Antibody recognition of a DUF4440 domain-containing protein

The surface covered by the antibody comprised an acidic helix, a hydrophobic patch of strands, and a turn carrying a glutamate and a lysine. It belonged to a DUF4440 domain-containing protein from Bacillaceae. All structures and binding effects described here were computed, and none was measured.

Target sequence: MTYDYQELNDLLANDFLEFGSSGNSYDKKAQLYAVSNRTTTNNSIQFTVTDFNIKLLASYVLLATYRTYRHNDSKLALRSSIWKLNEGKWQMIFHQGTPTT

Starting antibody Fv: VH: QVQLQQSAAELARPGASVKMSCKASGYFADIEPIHWVKQRPGQGLEWIGYIVPFDGVAEYNQNFKDKTTLTADKSSSTAYMQLNSLTSEDSAVYYCAREGLYYSFTYWGQGTLVTVSA VL: DIVLTQSPASLAVSLGQRATISCRASESVEKDGRTWLNWFQQTPGQPPKLLIYGASNLQSGVPARFSGSGSGTDFSLNIHPMEEDDTAMYFCQQNVRLPYTFGGGTKLEIK

Structure prediction before any mutation:
């Protein structure tokens, strides 16, 4: 599950904010920079996604919640994302991962 | 697997109304906007508007806001378009379309032909 | 509204030669590091088929003889080499903002 630069640029709203599992925050620019510096040989991160749910928060605004298991290091996390419909397109405005143990 | 199935052709008289449907199936069928596009015979394409089946939120091209009514059924992921006060200018094929992974109209219905004649 | 002007309205090209179709936008279709200009092919009795997205990206399943170029307001679709199956109408489309708009179309046929 690897995004290229253009996929991530289209997916993320300009005001995107992420609170990472490590306790750091990242904006859209930081995420695009990270993808731009990724080597071609080493980014096969595998997730199992469970308990996926979508809730309407308001017109044009969705909350997605789910659970992930990262196979690379056996880390479990709860995930939330907020999506906004912009010019006919869903874009992510917020993401947060919360480690569960 | 994303598929859009449209209702059958309509024949109507001037001044009447017609209502057509577009059923979406496949991934995210209930949350992705279903767009509507008009094409008169031998002519170009006009974007009419979209509706999100999940919550019924719609956006209209101002040129069509008095002509069209978009509704949806969340449980079946079906969008509906009603054309009001029909004239010969409404004779056209009406397509529904949906954006795909790269935010472009990858998926199209087969079209619903509307013929308005006196 | 963003007006898309295609030229020529009609074009005849010999088999194996290059076809070039132009699309000019009344305002920039660039936003957030992407070009929101797409190209469609339509044969009679069929819905439009996506060829190119984001000005230059080839849609899956579309032959490599199709290519797109341009930026800002000036765009081109190229078909080389021209084949019999390429006889169709071609439309550019912008989806940078609502209302989405289409070019007037170009009829392409074999000379």
């Amino acid at each position: 599950m690897t995004y290229d630069y253009q996929e991530l640029n289209d997916l993320l709203a300009n005001d995107f904010l992420e609170f990472g599992s490590s306790g750091n925050s990242y904006d859209k620019k930081a995420q695009l920079y990270a993808v731009s510096n990724r080597t071609t040989t080493n980014n096969s991160i595998q997730f199992t996604v469970t308990d996926f749910n979508i809730k309407l928060l308001a017109s044009y605004v969705l909350l997605a919640t789910y659970r992930t298991y990262r196979h690379n290091d056996s880390k479990l996390a709860l995930r939330s994302s907020i999506w906004k419909l912009n010019e006919g397109k869903w874009q992510m405005i917020f993401h947060q991962g919360t480690p569960t143990t | 697997q994303v598929q859009l199935q449209q209702s059958a052709a309509e024949l109507a008289r001037p001044g009447a109304s017609v209502k057509m449907s577009c059923k979406a199936s496949g991934y995210f069928a209930d949350i992705e906007p279903i767009h509507w596009v008009k094409q008169r015979p031998g002519q170009g394409l006009e974007w009419i508007g979209y509706i999100v089946p999940f919550d019924g939120v719609a956006e209209y091209n101002q040129n069509f806001k008095d002509k069209t009514t978009l509704t949806a059924d969340k449980s079946s992921s079906t969008a509906y378009m009603q054309l009001n006060s029909l004239t010969s200018e409404d004779s056209a094929v009406y397509y529904c379309a949906r954006e795909g992974l790269y935010y472009s109209f990858t998926y199209w219905g087969q079209g619903t032909l509307v013929t308005v004649s006196a | 509204d963003i007006v898309l002007t295609q030229s020529p309205a009609s074009l005849a090209v010999s088999l194996g030669q290059r076809a070039t179709i132009s699309c000019r936008a009344s305002e920039s279709v660039e936003k957030d590091g992407r070009t929101w200009l797409n190209w469609f092919q339509q044969t009679p009795g069929q819905p439009p088929k996506l060829l190119i997205y984001g000005a230059s990206n080839l849609q899956s399943g579309v032959p490599a003889r199709f290519s797109g170029s341009g930026s800002g307001t000036d765009f081109s679709l190229n078909i080389h080499p021209m084949e019999e199956d390429d006889t169709a109408m071609y439309f550019c489309q912008q989806n940078v903002r609502l209302p989405y708009t289409f070019g007037g179309g170009t009829k392409l046929e074999i000379k």

Residues were numbered sequentially along each chain, without an antibody numbering scheme. Each round mutated the template, the highest-ranking design up to that point, and was compared with it.

Round 1 combined heavy-chain p.Phe54Leu and p.Asp55Ser with light-chain p.Trp36Tyr, and predicted affinity rose. In heavy-chain CDR2, Leu54 gave up the phenylalanine's contact with target Ile54 but stayed against target Leu56, as did Ser55. An uncharged serine may have suited that hydrophobic neighbour better. Light-chain Tyr36 still lay against target Lys89, which gained a salt bridge from heavy-chain Glu99. All three mutations entered the template, their separate contributions unknown.

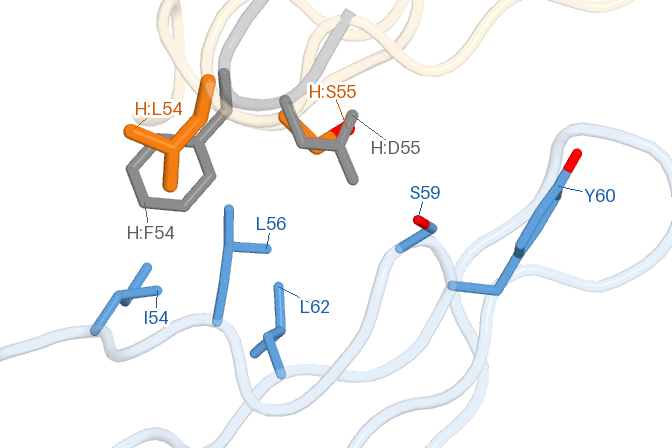
Heavy-chain p.Phe54Leu and p.Asp55Ser near target Ile54, Leu56 and Ser59, with old side chains gray, new ones orange and target residues blue. Throughout, dashed lines are the polar contacts of just the one model drawn; a bond that most other predictions lack is treated as absent in the text.

In round 2, heavy-chain p.Glu59Gly and p.Leu101Tyr with light-chain p.Arg34Leu ranked far lower. Heavy-chain Gly59 lost the hydrogen bond to target Tyr60, while Tyr101 settled against target Glu7. In light-chain CDR1, Leu34 touched target Asn9 and Asp10 but could not replace the arginine's salt bridge to Asp10. Covering a carboxylate with hydrocarbon was plausibly costly, and the template was kept.

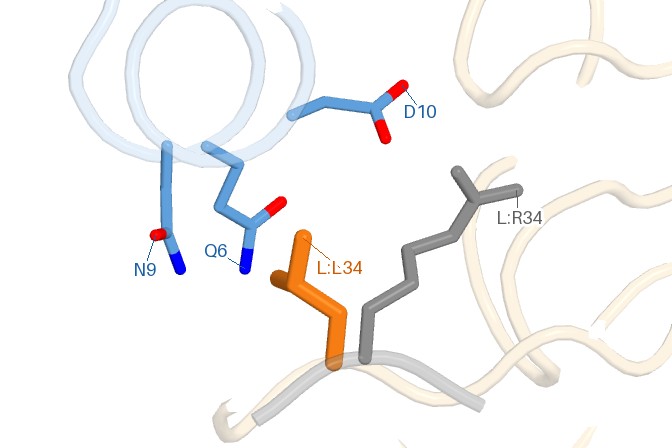
Light-chain p.Arg34Leu beside target Gln6, Asn9 and Asp10.

Round 3 brought heavy-chain p.Glu59Pro and p.Tyr102Phe with light-chain p.Tyr36Arg, a set predicted to be harmless but no improvement. Heavy-chain Pro59 only grazed target Tyr60, and Phe102, lacking a hydroxyl, touched target Glu7 without hydrogen bonding. Light-chain Arg36 left target Lys89 for a salt bridge with Asp10. Either the lost bonds mattered little or the new contacts offset them. The template stood.

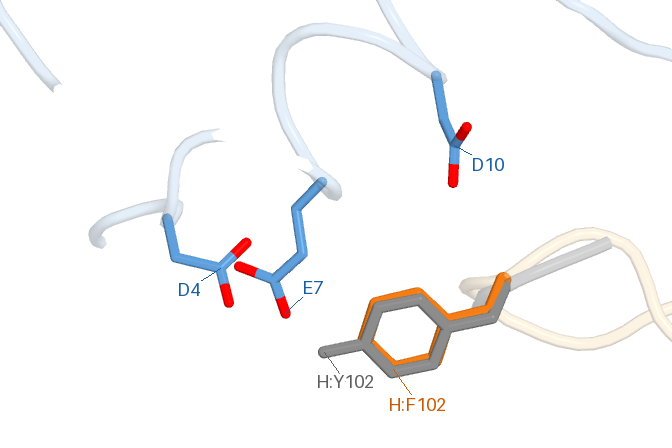
Heavy-chain p.Tyr102Phe near target Asp4, Glu7 and Asp10.

Round 4, with heavy-chain p.Ser55Asp and p.Tyr102Gly and light-chain p.Arg34Asn, was predicted to impair binding. Heavy-chain Asp55 returned a charge to the neighbourhood of target Leu56, and Gly102 abandoned target Glu7. Light-chain Asn34 traded the salt bridge for hydrogen bonds to target Asn9 and Asp10. Any of these changes could have been responsible, and none was retained.

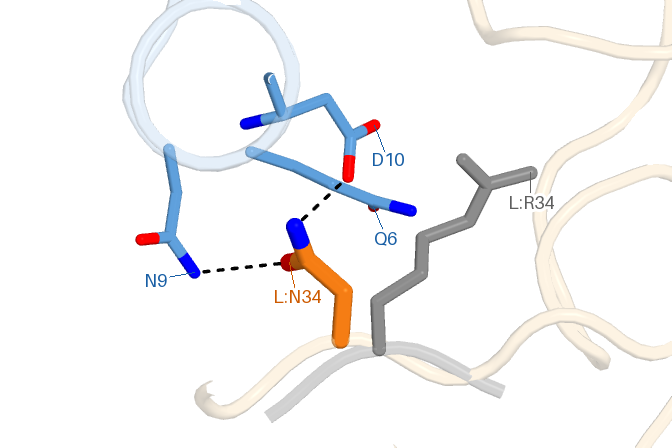
Light-chain p.Arg34Asn beside target Gln6, Asn9 and Asp10.

With heavy-chain p.Val57Leu and p.Glu99Gln in round 5, the design ranked higher. Leu57, like the valine, rested on target Ser59 and Tyr60, and heavy-chain Ser55 gained a hydrogen bond to the backbone of target Ser59. Gln99 surrendered the salt bridge to target Lys89. A closer fit along the target's Ser59 loop may have outweighed that loss. Both mutations were carried forward.

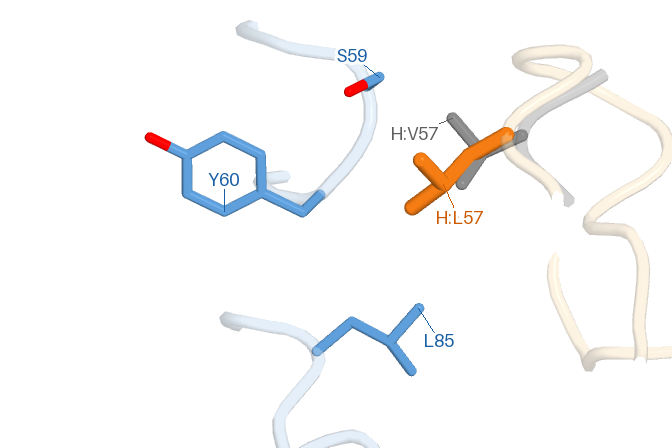
Heavy-chain p.Val57Leu near target Ser59, Tyr60 and Leu85.

Round 6 joined heavy-chain p.Leu101Lys and p.Tyr102Gly to light-chain p.Arg34Asn and was predicted to improve binding. Heavy-chain Lys101, like the leucine, scarcely reached target Glu7, though its charge may have complemented the acidic helix. Gly102 again let go of Glu7. Light-chain Asn34, whose amide both donates and accepts hydrogen bonds, engaged target Asn9, Asp10 and the Gln6 backbone, while light-chain Tyr36 bonded to Asp10 and Asn57 to Gln6. Two of these mutations had appeared in round 4, so the surrounding residues apparently mattered. This design became the template.

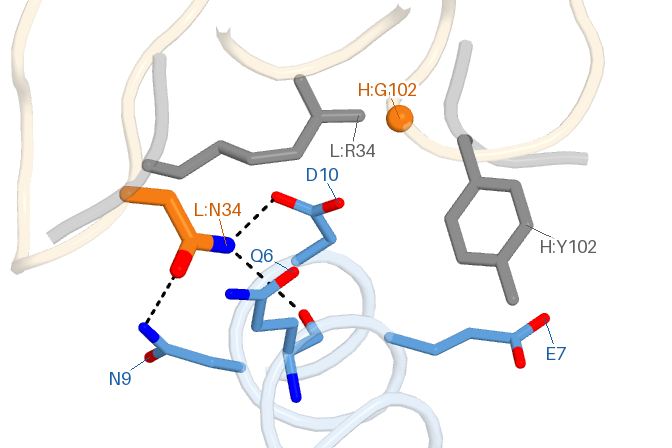
Light-chain p.Arg34Asn and heavy-chain p.Tyr102Gly beside target Gln6, Glu7, Asn9 and Asp10.

Predicted affinity fell in round 7, after heavy-chain p.His35Leu with light-chain p.Asn95Gln and p.Leu98Lys. Heavy-chain Leu35 lost the histidine's faint contact with target Gly88. In light-chain CDR3, Gln95 and Lys98 preserved the backbone bonds to target Lys89 and Glu87, respectively, but Val96 lost its own to Lys89. The loop may have shifted slightly, and the set was discarded.

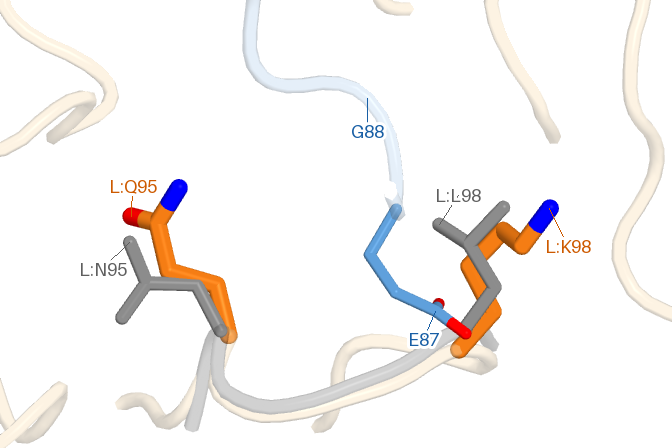
Light-chain p.Leu98Lys and p.Asn95Gln near target Glu87 and Gly88.

Round 8 paired heavy-chain p.Lys101Ile with light-chain p.Asn34His and was predicted to be harmful. Heavy-chain Ile101 remained marginal to target Glu7 and removed a positive charge. Light-chain His34 bonded to target Gln6 and Asp10 but no longer Asn9, and the bonds from light-chain Tyr36 and Asn57 vanished. The ring perhaps fitted this polar network less well, and the template stayed.

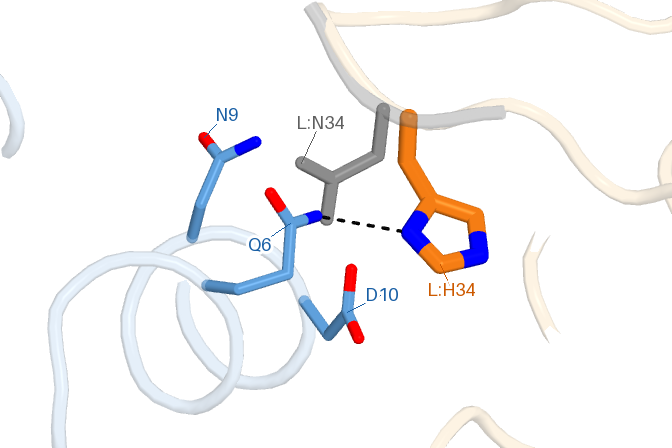
Light-chain p.Asn34His beside target Gln6, Asn9 and Asp10.

Heavy-chain p.Tyr103Leu and light-chain p.Leu98Tyr followed in round 9, and predicted affinity fell sharply. In heavy-chain CDR3, Tyr103 had hydrogen-bonded to the backbones of target Asp10 and Trp90, linking the helix to the strand beyond the turn. Leucine still touched target Asp10 and Lys89 but had no hydroxyl to make that link. Light-chain Tyr98 added contact with target Gly88, while Asn95 lost its bond to target Lys89. Neither mutation was kept.

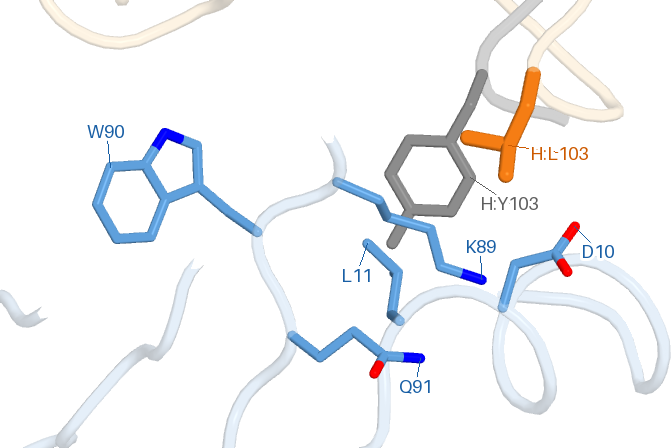
Heavy-chain p.Tyr103Leu among target Asp10, Leu11, Lys89, Trp90 and Gln91.

Round 10 comprised heavy-chain p.Gly102Ala and p.Tyr103Glu with light-chain p.Leu98Ile, and it ranked lower. Heavy-chain Ala102 and light-chain Ile98 reproduced their predecessors' contacts. Heavy-chain Glu103 lay against target Lys89 without a salt bridge and lost the tyrosine's backbone bonds, again suggesting that these mattered. The template was unchanged.

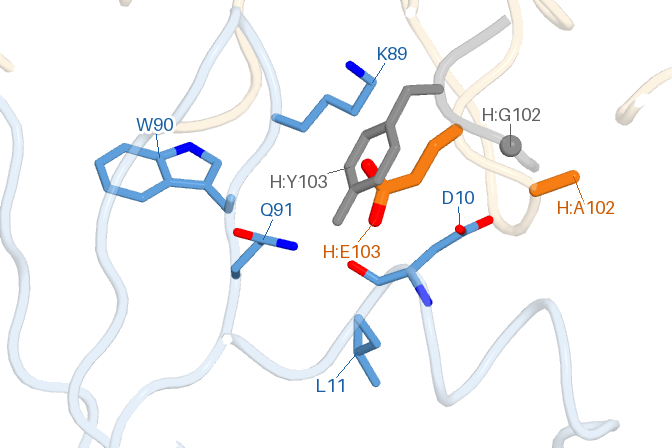
Heavy-chain p.Tyr103Glu and p.Gly102Ala near target Asp10, Lys89 and Trp90.

In round 11, heavy-chain p.Leu54Pro and p.Gly102Met with light-chain p.Tyr36His were predicted to impair binding. Heavy-chain Pro54 largely withdrew from target Leu56, whereas Met102 spread over target Gln6, Glu7 and Asp10. Light-chain His36 bonded to target Lys89 but released Asp10. Hydrocarbon laid over a polar helix seemed poor compensation, and the set was dropped.

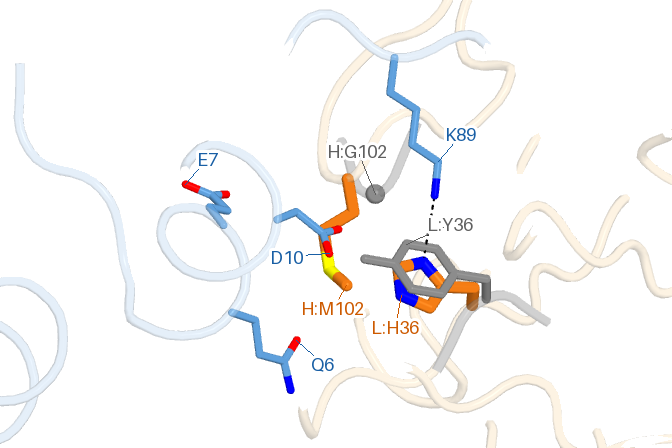
Heavy-chain p.Gly102Met and light-chain p.Tyr36His near target Gln6, Glu7, Asp10 and Lys89.

Round 12 introduced heavy-chain p.Pro33Phe and p.Gly102Glu with light-chain p.Arg97Lys, which ranked far lower. The complex could not be modelled reliably, so the new contacts were unknown. Heavy-chain Pro33 had skirted target Leu85, Gly88 and Trp90, where a phenyl ring might not fit, and Glu102 might have repelled target Asp10. Light-chain Arg97 had only brushed the turn. The template was retained.

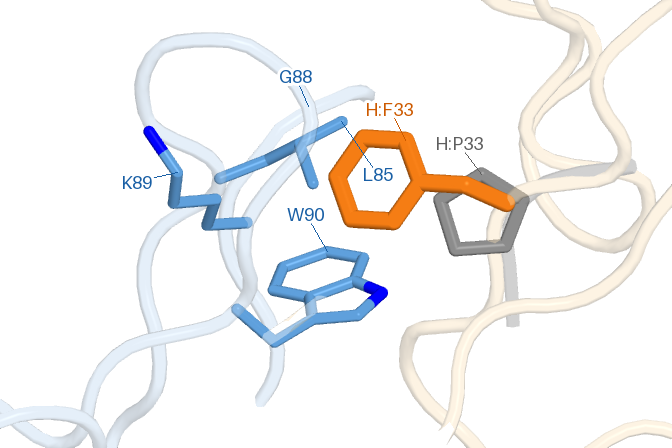
Heavy-chain p.Pro33Phe, laid onto the template's pose, near target Leu85, Gly88, Lys89 and Trp90.

Heavy-chain p.Tyr50Ile with light-chain p.Asn34Asp and p.Arg97Gly, in round 13, was predicted to be very harmful. Heavy-chain Ile50 kept target Gly88 but lost Leu85. Light-chain Gly97 stayed peripheral, while Asp34 bonded only to target Asn9, and neighbouring bonds to the helix disappeared. Repulsion between the new carboxylate and target Asp10 was a likely contributor. Nothing was carried forward.

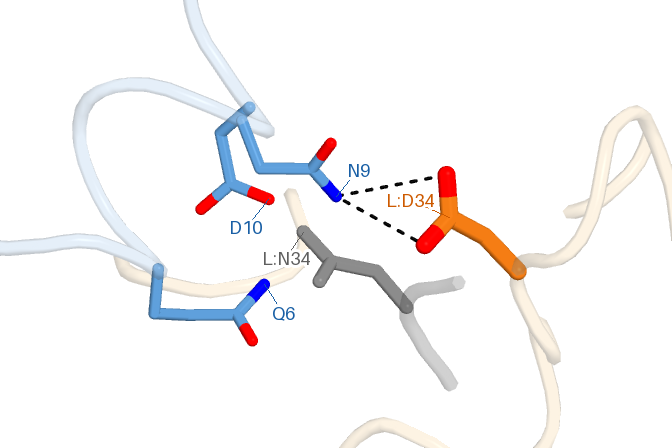
Light-chain p.Asn34Asp beside target Gln6, Asn9 and Asp10.

Round 14 combined heavy-chain p.Phe28Leu and p.Ser55Asp with light-chain p.Leu98Ile, and predicted affinity fell. Heavy-chain Leu28 still met target Phe52, and light-chain Ile98 still met target Glu87. Heavy-chain Asp55, however, lost the serine's bond to the target Ser59 backbone, and Leu54 slipped off target Leu56. As in round 4, aspartate here accompanied a decline, and the template stayed.

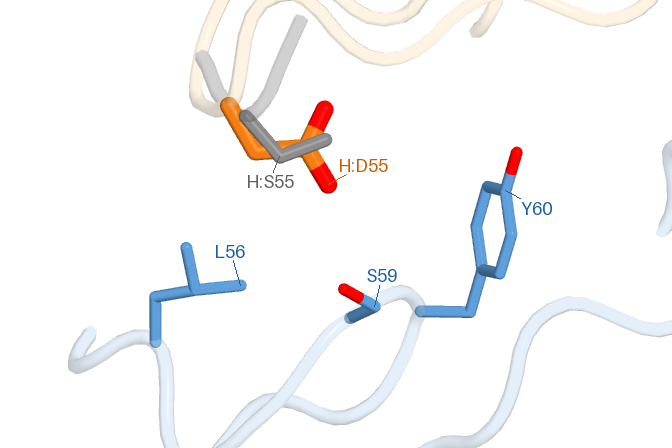
Heavy-chain p.Ser55Asp near target Leu56, Ser59 and Tyr60.

In round 15, heavy-chain p.Ala29Val and p.Pro53Ile with light-chain p.Glu30Asp left predicted affinity about level. None of these positions engaged the target steadily, before or after. Heavy-chain Lys101 formed a salt bridge with target Glu7, as in several lower-ranking variants, without evident benefit. The template was kept.

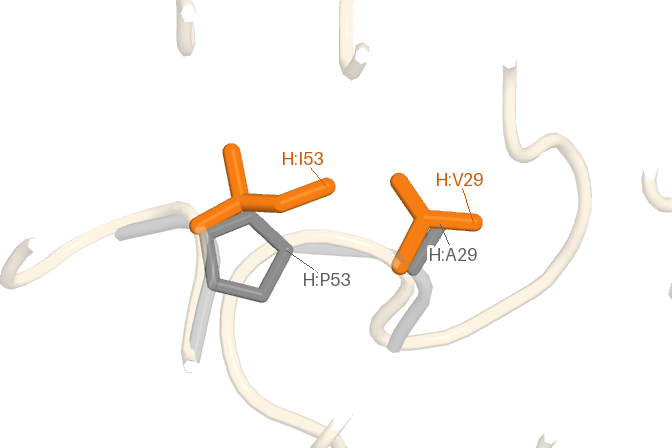
Heavy-chain p.Ala29Val and p.Pro53Ile, with no target residue close enough to be drawn.

The best design overall came from round 6 and also carried the mutations of rounds 1 and 5. It ranked far higher than the starting antibody, with a confidently modelled interface.

Final Fv: VH: QVQLQQSAAELARPGASVKMSCKASGYFADIEPIHWVKQRPGQGLEWIGYIVPLSGLAEYNQNFKDKTTLTADKSSSTAYMQLNSLTSEDSAVYYCARQGKGYSFTYWGQGTLVTVSA VL: DIVLTQSPASLAVSLGQRATISCRASESVEKDGNTYLNWFQQTPGQPPKLLIYGASNLQSGVPARFSGSGSGTDFSLNIHPMEEDDTAMYFCQQNVRLPYTFGGGTKLEIK

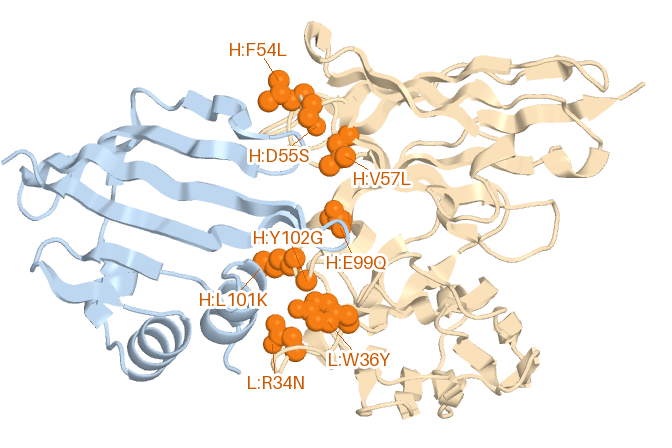
The final complex, with the target pale blue, the antibody pale orange and side chains differing from the start as orange spheres.

Because mutations came in groups, preferences at single positions remained inferences. Over the target's hydrophobic patch and adjoining loops, the predictions favored nonpolar or aromatic side chains at heavy-chain 28, 31, 50, 54 and 57, with a small, neutral hydrogen-bonding serine at 55. Along the helix, they favored asparagine at light-chain 34, supported by light-chain Tyr36 and Asn57, in the company of heavy-chain Lys101 and Gly102. Heavy-chain 103 appeared to need a tyrosine reaching the backbones of target Asp10 and Trp90, while light-chain 95, 96 and 98 held the target's Glu87–Lys89 turn through their own backbones. The changes to avoid were acidic residues at heavy-chain 55 or facing target Asp10, hydrophobic residues at light-chain 34, loss of heavy-chain Tyr103 and, less certainly, bulk at heavy-chain 33.